Nanobody design against a Saccharomonospora ATPase domain

A single methionine, flanked by a histidine and nearby leucines, marks a mostly helical site that also carries several acidic side chains. The target is a histidine kinase/HSP90-like ATPase domain-containing protein from Saccharomonospora, possibly just one domain of it, and the binder is a nanobody (VHH). All structures and outcomes here are computed predictions, untested by experiment.

Target sequence: MSNRTVEVTVEADPLLVPVVRNVAADLAIRLDLQLDTIADLRLAVDETCGLLLARAATPTTLRTRFTLGDGTITARTELCCREGTALPDNGLGWHMLTALVRSVRCYHTCGAGGEKLAVIEFTTGDL

Starting nanobody: QVQLVESGGGLVRTGGSLRLSCAASGSSLTTYLVKWYRQAPGLQREWIATITPSGKANYASSVEGRFTGSRENEETVYLYLNNLEPEDTAVYYCEVYQGFWPPSYWGQGTQVTVSS

Computed backbone of the complex, before any changes:
């Protein structure tokens, strides 16, 4: 125990989202988070992945970096997005995500090869 | 296949209150996210509230401050409708999301009618 980060990379395929969710749940258990918080976290990962997958430039990978803090998990999920796609900063999926976590934001950034990445980053934990 | 039942609708005067219920037949809702929608005649279905497994809630601006979502037991999620107005007249629906792709489930709806 003591690992500050865990990173998961999967093909950008909805069938692989459970892998990311299961890693998140395992980390939350190791942090001794409440069962209700873990339930919220699992849904937050699902929704994050879903919002990004809807915008994916196929083929691409979906990469999540989990950072463990003092009773908190920060999940930064990214993938290469199609040109001209808007960030998922409104709508029902985004609204659901803001309810599930303590804080969340999204942005674009550049990948190492110059590709456009869409990123959703959230933090949650017991309060 | 989860079968959802909304209940608690009815006829109420302006300023009145109702409690709506969303229950799954034979299942606990403790791990489900529950969303509430309403649909007035001739209009599209409108999202109004989200209640997370941990009991956190977000609301549409049209109902914020008047409607409250609550988890009071493992089987049922409630939506309290207070200070009702005629424009709140609609069929109210719940939708549950259980965290694996793709299924979400809907109920048949419960009618709320607010008279002047």
């Amino acid at each position: 125990m003591s690992n500050r980060t865990v990173e998961v990379t999967v093909e950008a395929d909805p069938l692989l989202v459970p892998v990311v969710r299961n890693v998140a749940a395992d980390l939350a258990i190791r942090l001794d988070l409440q069962l209700d918080t873990i339930a919220d976290l699992r849904l937050a990962v699902d929704e994050t992945c879903g919002l990004l997958l809807a915008r994916a430039a196929t083929p691409t990978t979906l990469r999540t970096r989990f950072t463990l803090g003092d009773g908190t998990i920060t999940a930064r999920t990214e993938l290469c997005c199609r040109e001209g796609t808007a960030l998922p900063d409104n709508g029902l999926g985004w609204h659901m995500l803001t309810a599930l976590v303590r804080s969340v934001r999204c942005y674009h950034t550049c990948g190492a090869g110059g590709e456009k990445l869409a990123v959703i980053e959230f933090t949650t934990g017991d309060l | 296949q989860v079968q959802l039942v909304e209940s608690g609708g009815g006829l109420v005067r302006t300023g009145g209150s109702l409690r709506l219920s969303c229950a799954a037949s034979g299942s606990s809702l403790t791990t489900y996210l529950v969303k509430w929608y309403r649909q007035a005649p001739g209009l599209q279905r409108e999202w109004i509230a989200t209640i997370t497994p941990s009991g956190k809630a977000n609301y549409a601006s049209s109902v914020e401050g008047r409607f409250t979502g609550s988890r009071e037991n493992e089987e049922t999620v409630y939506l309290y409708l207070n200070n009702l107005e005629p424009e709140d007249t609609a069929v109210y629906y719940c939708e549950v999301y259980q965290g694996f792709w793709p299924p979400s489930y809907w109920g048949q709806g419960t009618q709320v009618t607010v008279s002047s």

Residues are numbered sequentially along each chain, not by an antibody scheme. Every change is in the binder, and each candidate is built on and compared with the current lead. The first lead is the starting design, which the model cannot place on the target with confidence.

The first candidate changes Thr31 to Ser in CDR1 and Pro53 to Arg in CDR2, and it underperforms in silico. It has no reliable pose either, so contacts cannot explain the difference. The starting design remains the lead.

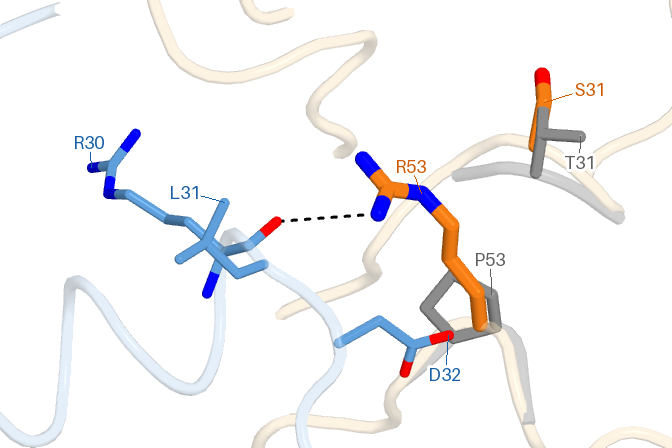
Thr31 to Ser and Pro53 to Arg near target Arg30, Leu31 and Asp32, with the old binder laid onto the new pose, old side chains gray, new ones orange and target residues blue. Throughout, dashed lines are the polar contacts of just the one model drawn; some don't hold up in repeat predictions, and the text doesn't count them.

Gln98 to Gly with Trp101 to Phe, both in CDR3, gives a predicted gain and becomes the current lead. The nanobody now has a defined placement, with Gly98 brushing target Leu43 and Asp46, and Phe101 resting on target Leu15 and Pro18. Smaller side chains may let the loop settle against the helices, though neither change can be credited alone.

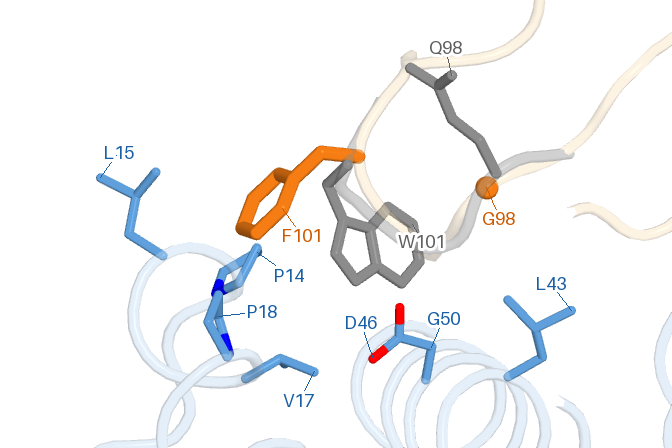
Gln98 to Gly and Trp101 to Phe, with target Leu15, Pro18, Leu43 and Asp46.

Changing Lys56 to Ile in CDR2 and Phe100 to Asn in CDR3 is predicted to be strongly deleterious. In the lead, Lys56 forms a salt bridge with target Asp40, while Phe100 lies against target Pro14, Asp46, Gly50 and Leu53 and hydrogen bonds to Asp46 through its backbone. Isoleucine has no charge and asparagine offers little nonpolar surface. Either could be why the pose becomes uncertain.

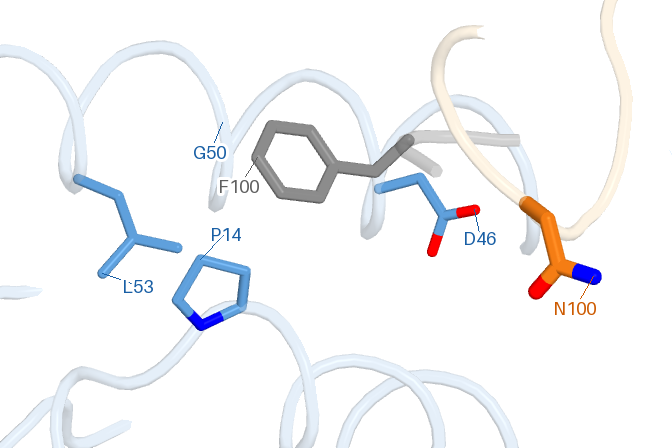
Phe100 to Asn laid onto the earlier pose, with target Pro14, Asp46, Gly50 and Leu53.

Lys56 to Arg together with Gly99 to Arg brings a large predicted loss. No dependable pose remains, even though arginine keeps the positive charge that pairs with target Asp40. Binder Gly99 sits just against target Leu43 and Asp46, where a long side chain may not fit, but the changes are not tested separately.

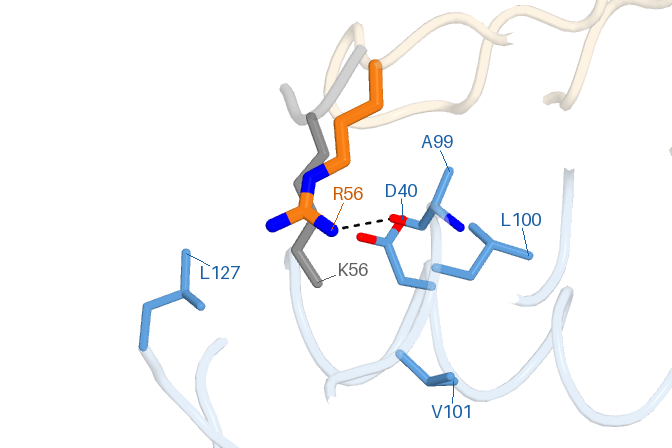
Lys56 to Arg, with target Asp40, Ala99, Leu100 and Val101.

Tyr32 to Gly, in CDR1, underperforms by a wide margin in silico. The tyrosine only grazes target Leu43, yet without it the model cannot settle on a placement. So light a contact does not explain the result, and the ring may instead support the binder's own loops.

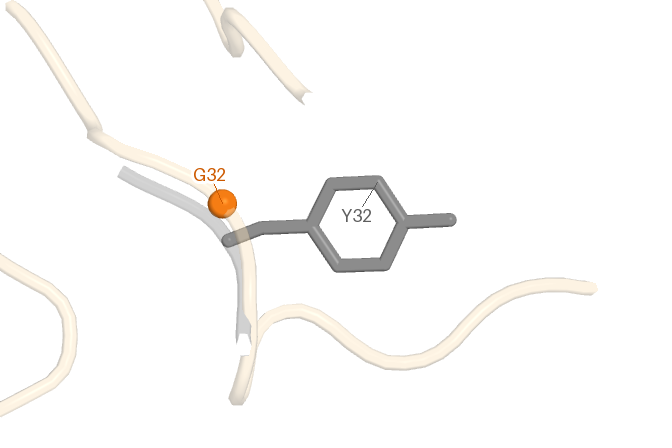
Tyr32 to Gly, with no target residue close enough to be drawn.

For Tyr97 to Arg and Phe100 to Ser, both in CDR3, the result is a predicted loss. The lead's Tyr97 leans on target Leu43 and Met96 and hydrogen bonds to Glu47, suiting a spot where nonpolar and acidic residues meet. Arginine could in principle pair with the glutamate, but with both aromatic rings gone there is no trustworthy pose.

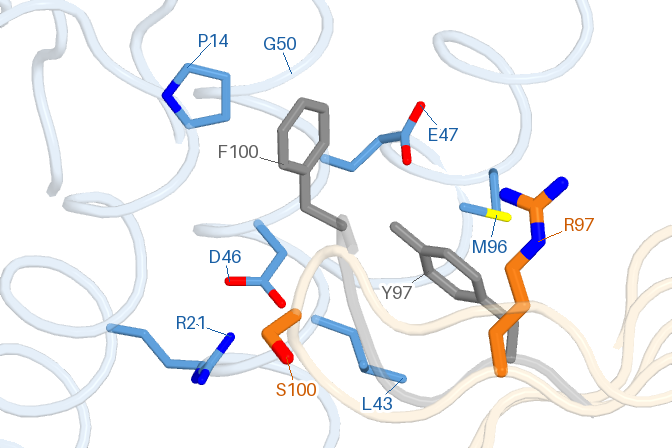
Tyr97 to Arg and Phe100 to Ser laid onto the earlier pose, with target Pro14, Leu43, Asp46, Glu47 and Met96.

A candidate with Pro53 to Phe and Lys56 to Phe is predicted to be highly deleterious. Binder Pro53 normally nestles against target Ala39, Asp40 and Leu43, where a phenyl ring may be too bulky. The other phenylalanine cannot replace the lysine's salt bridge to Asp40, and the placement is again unresolved.

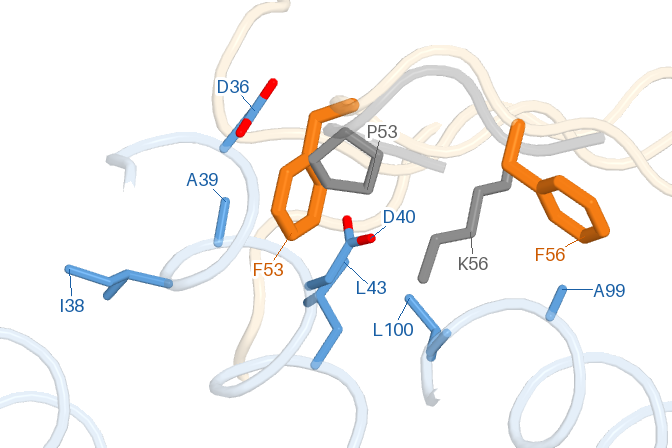
Pro53 to Phe and Lys56 to Phe laid onto the earlier pose, with target Ala39, Asp40 and Leu43.

Lys56 to Val combined with Phe100 to Ser underperforms in silico. The charge facing target Asp40 and the ring over target Pro14, Gly50 and Leu53 are both removed, and the model loses confidence in the pose. The cost cannot be divided between them.

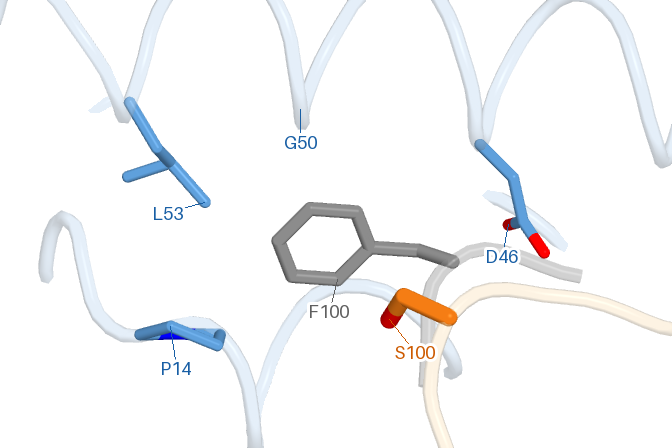
Phe100 to Ser laid onto the earlier pose, with target Pro14, Asp46, Gly50 and Leu53.

Leu33 to Ala, in CDR1, outperforms the current lead in silico and replaces it. The leucine presses on target Met96 and Leu100, whereas alanine only skims Leu43 and Met96, and binder Tyr97 also gives up its packing on Leu43. Reduced contact does not explain a gain, but leucine may crowd this spot and a methyl group may fit more easily.

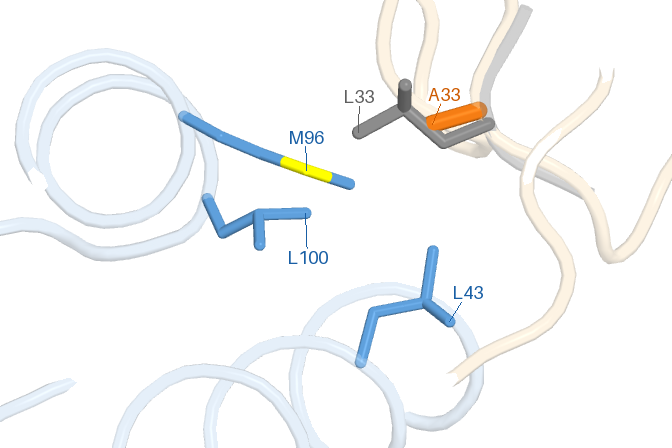
Leu33 to Ala, with target Leu43, Met96 and Leu100.

With Ser54 to Leu in CDR2, the predicted loss is large. The serine sits against target Asp36 and hydrogen bonds to Asp40 through both backbone and side chain. Leucine puts a nonpolar group with no hydrogen bond donor beside these carboxylates, which probably explains why no convincing pose is found.

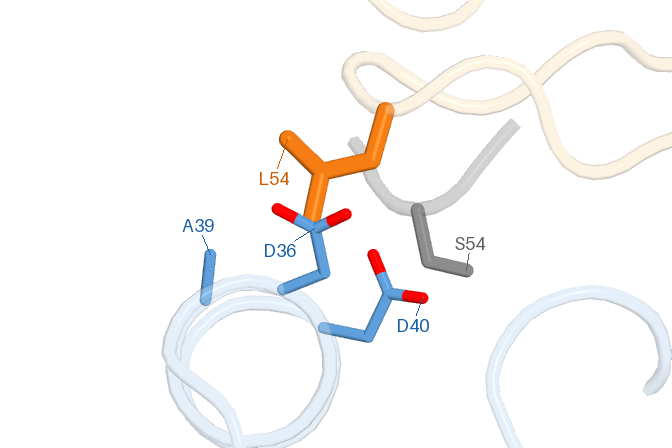
Ser54 to Leu, with target Asp36, Ala39 and Asp40.

Asn58 to Ser in CDR2 plus Phe101 to Glu in CDR3 is predicted to be beneficial, and both are carried forward. Asparagine hydrogen bonds to target Thr98 and the His95 backbone and lies against Ala99, while serine makes only a hydrogen bond to His95. Position 101 trades packing on target Leu15 for a salt bridge with Arg21, and binder Phe100 now reaches target Val17. The gain may come from CDR3, but this pairing cannot establish that.

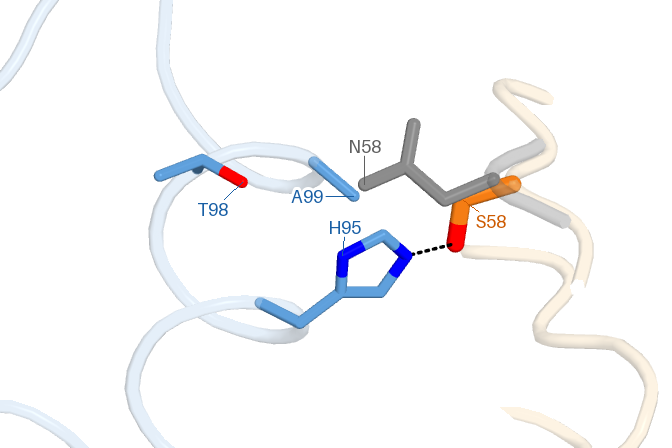
Asn58 to Ser, with target His95, Thr98 and Ala99.

Ser58 to Asn with Phe100 to Tyr is predicted to be neutral, so the lead stands. Asparagine recovers its contacts with target His95, Thr98 and Ala99. Tyrosine covers much the same patch as phenylalanine, touching target Leu53 instead of Val17 and keeping the backbone bond to Asp46, while binder Glu101 loses its salt bridge with Arg21. Either ring seems to fit, although opposing effects could be cancelling.

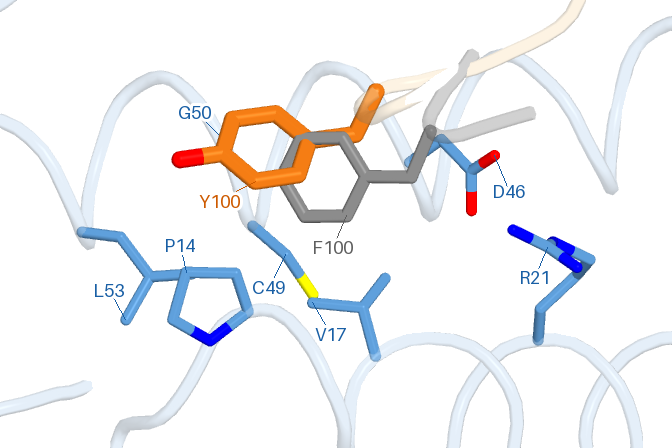
Phe100 to Tyr, with target Pro14, Val17, Asp46, Gly50 and Leu53.

The combination of Ser54 to Arg and Glu101 to Trp gives a predicted loss. Arginine keeps the backbone bond to target Asp40 and forms a salt bridge with it. It also leaves Asp36 to lie on Thr37 and Leu127 and hydrogen bond to the Gly125 backbone. Tryptophan merely grazes target Arg21, where glutamate pairs by charge. The new contacts do not yield a better design, and either change could be responsible.

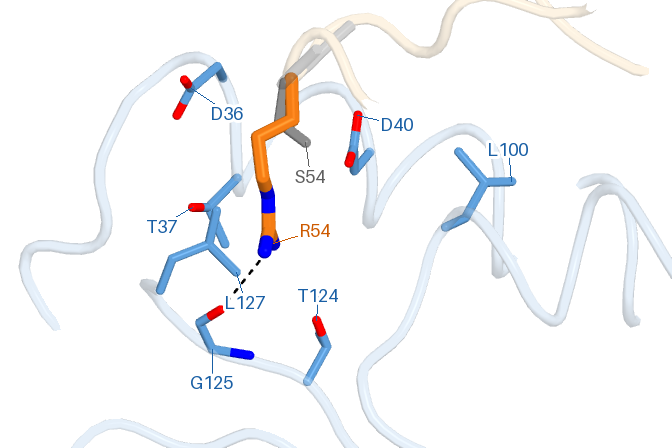
Ser54 to Arg, with target Asp36, Thr37, Asp40, Gly125 and Leu127.

Ser58 to Asn, paired with Pro102 to Thr in CDR3, outperforms in silico and becomes the current lead. Asparagine again engages target Thr98, Ala99 and the His95 backbone, while binder Glu101 no longer pairs with Arg21. Neither residue at position 102 has a lasting contact with the target, so threonine may act through loop shape. Since restoring asparagine alongside Tyr100 is neutral, it cannot simply be given the credit.

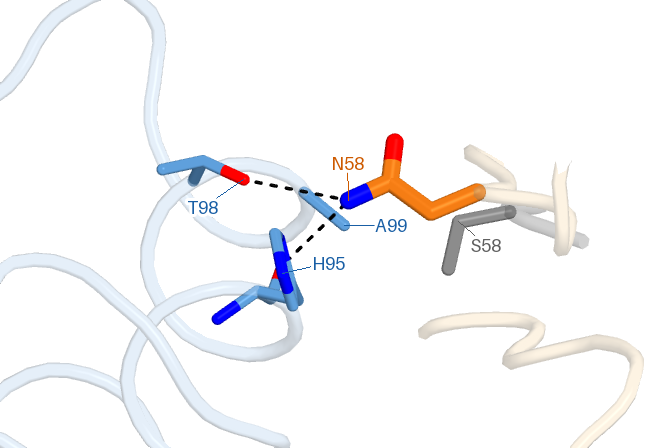
Ser58 to Asn, with target His95, Thr98 and Ala99.

Gly98 to Pro and Phe100 to Val together are predicted to be severely deleterious. Valine reaches only target Val17 and Gly50, giving up Pro14, Leu53 and both the packing and backbone bond at Asp46. Proline, which restricts the backbone, brushes Asp46 instead of Leu43. Binder Glu101 gains target Pro18 and the Arg21 salt bridge but comes close to the like charge of Asp46. In CDR2, Thr52 loses its hydrogen bond to target Asp40 and Asn58 slips off Ala99, suggesting that the disturbance spreads beyond CDR3.

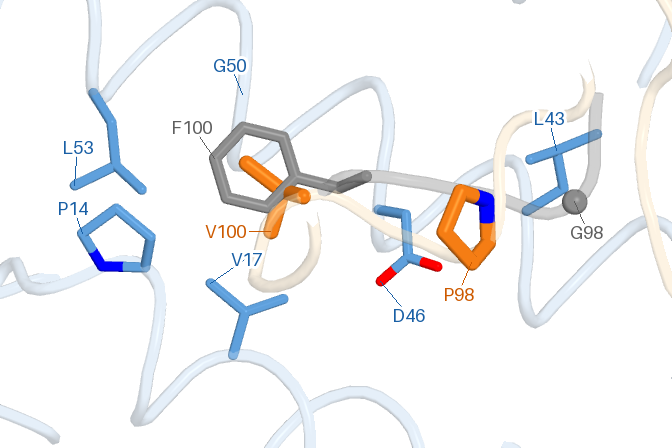
Gly98 to Pro and Phe100 to Val, with target Pro14, Val17, Leu43, Asp46, Gly50 and Leu53.

Glu101 to Phe makes essentially no difference in silico and is not kept. The glutamate only skims target Pro14, whereas the new ring covers Pro14, Val17, Asp46, Cys49, Gly50 and Leu53. Binder Phe100 meanwhile loses Pro14, Val17 and Leu53. The rings appear to compete for one patch, so little is added overall.

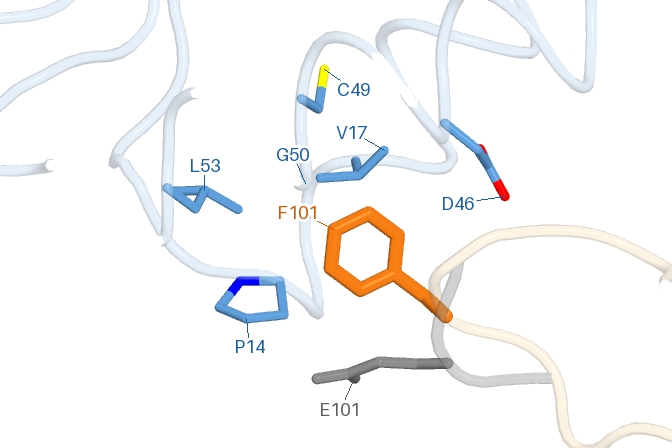
Glu101 to Phe, with target Pro14, Val17, Asp46, Cys49, Gly50 and Leu53.

Ala33 to Gly produces a large predicted loss. Both residues lightly touch target Leu43 and Met96, but the surroundings shift. Binder Tyr97 leaves Met96, while binder Tyr37, Trp47 and Thr50 pick up target Leu92, His95 and Met96, respectively. Alanine may be small enough to avoid leucine's crowding while steadying the backbone better than glycine.

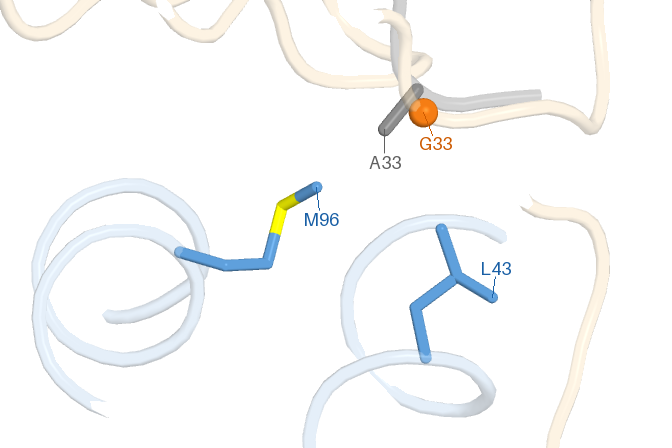
Ala33 to Gly, with target Leu43 and Met96.

Pro53 to Ala underperforms the current lead in silico. Alanine's free backbone NH allows a hydrogen bond to target Asp40, and binder Thr50 gains contact with Met96. However, proline's packing on target Ala39, Asp40 and Leu43 is lost, as is the salt bridge from binder Lys56. The compact, rigid ring probably both fits the helix surface and holds CDR2 in position.

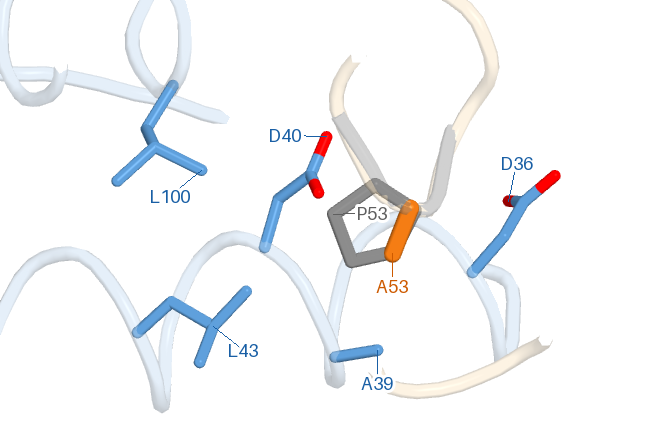
Pro53 to Ala, with target Ala39, Asp40 and Leu43.

The best design overall comes from the candidate pairing Ser58 to Asn with Pro102 to Thr. It far outperforms the start in silico and has a confidently predicted interface. Its net changes are Leu33 to Ala, Gln98 to Gly, Trp101 to Glu and Pro102 to Thr.

Final nanobody: QVQLVESGGGLVRTGGSLRLSCAASGSSLTTYAVKWYRQAPGLQREWIATITPSGKANYASSVEGRFTGSRENEETVYLYLNNLEPEDTAVYYCEVYGGFETPSYWGQGTQVTVSS

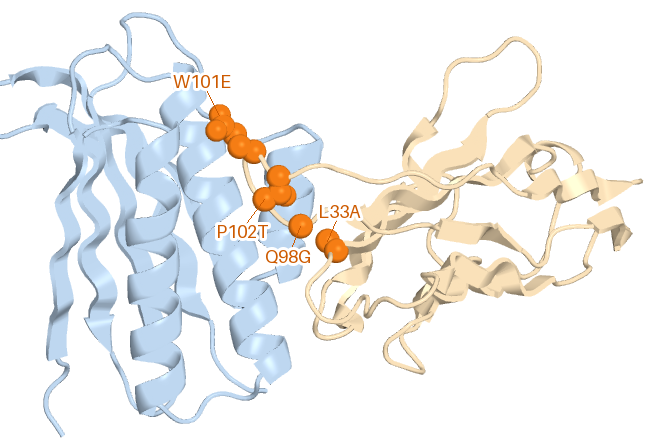
The final complex, with the target pale blue, the binder pale orange and the side chains that differ from the start as orange spheres.

The predictions favor a CDR2 organized around target Asp40, with hydrogen bonds from Thr52 and Ser54, a salt bridge from Lys56 and close packing from Pro53. Binder Thr52 also lies on target Ala99 and Leu100, and Lys56 bonds to the Leu100 backbone. A small polar residue suits position 58, facing target His95, Thr98 and Ala99.

In CDR3 they favor an aromatic ring at position 100, covering target Pro14, Val17, Gly50 and Leu53 with its backbone bonded to Asp46, and Tyr97 spanning target Glu47 and Met96. Binder Lys35 and framework Trp47 add packing on target Met96 and Leu92, respectively, though neither is varied. Alanine is preferred at position 33, and the best design has glycine at 98 and 99. Position 101 accepts glutamate or phenylalanine, and its salt bridge to target Arg21 appears dispensable.

The predictions argue against glycine at 32 or 33, leucine at 54 and replacing Pro53. Candidates that replace Lys56 or lose the aromatic ring at 100 also fare poorly, although each carries another change that may share the blame.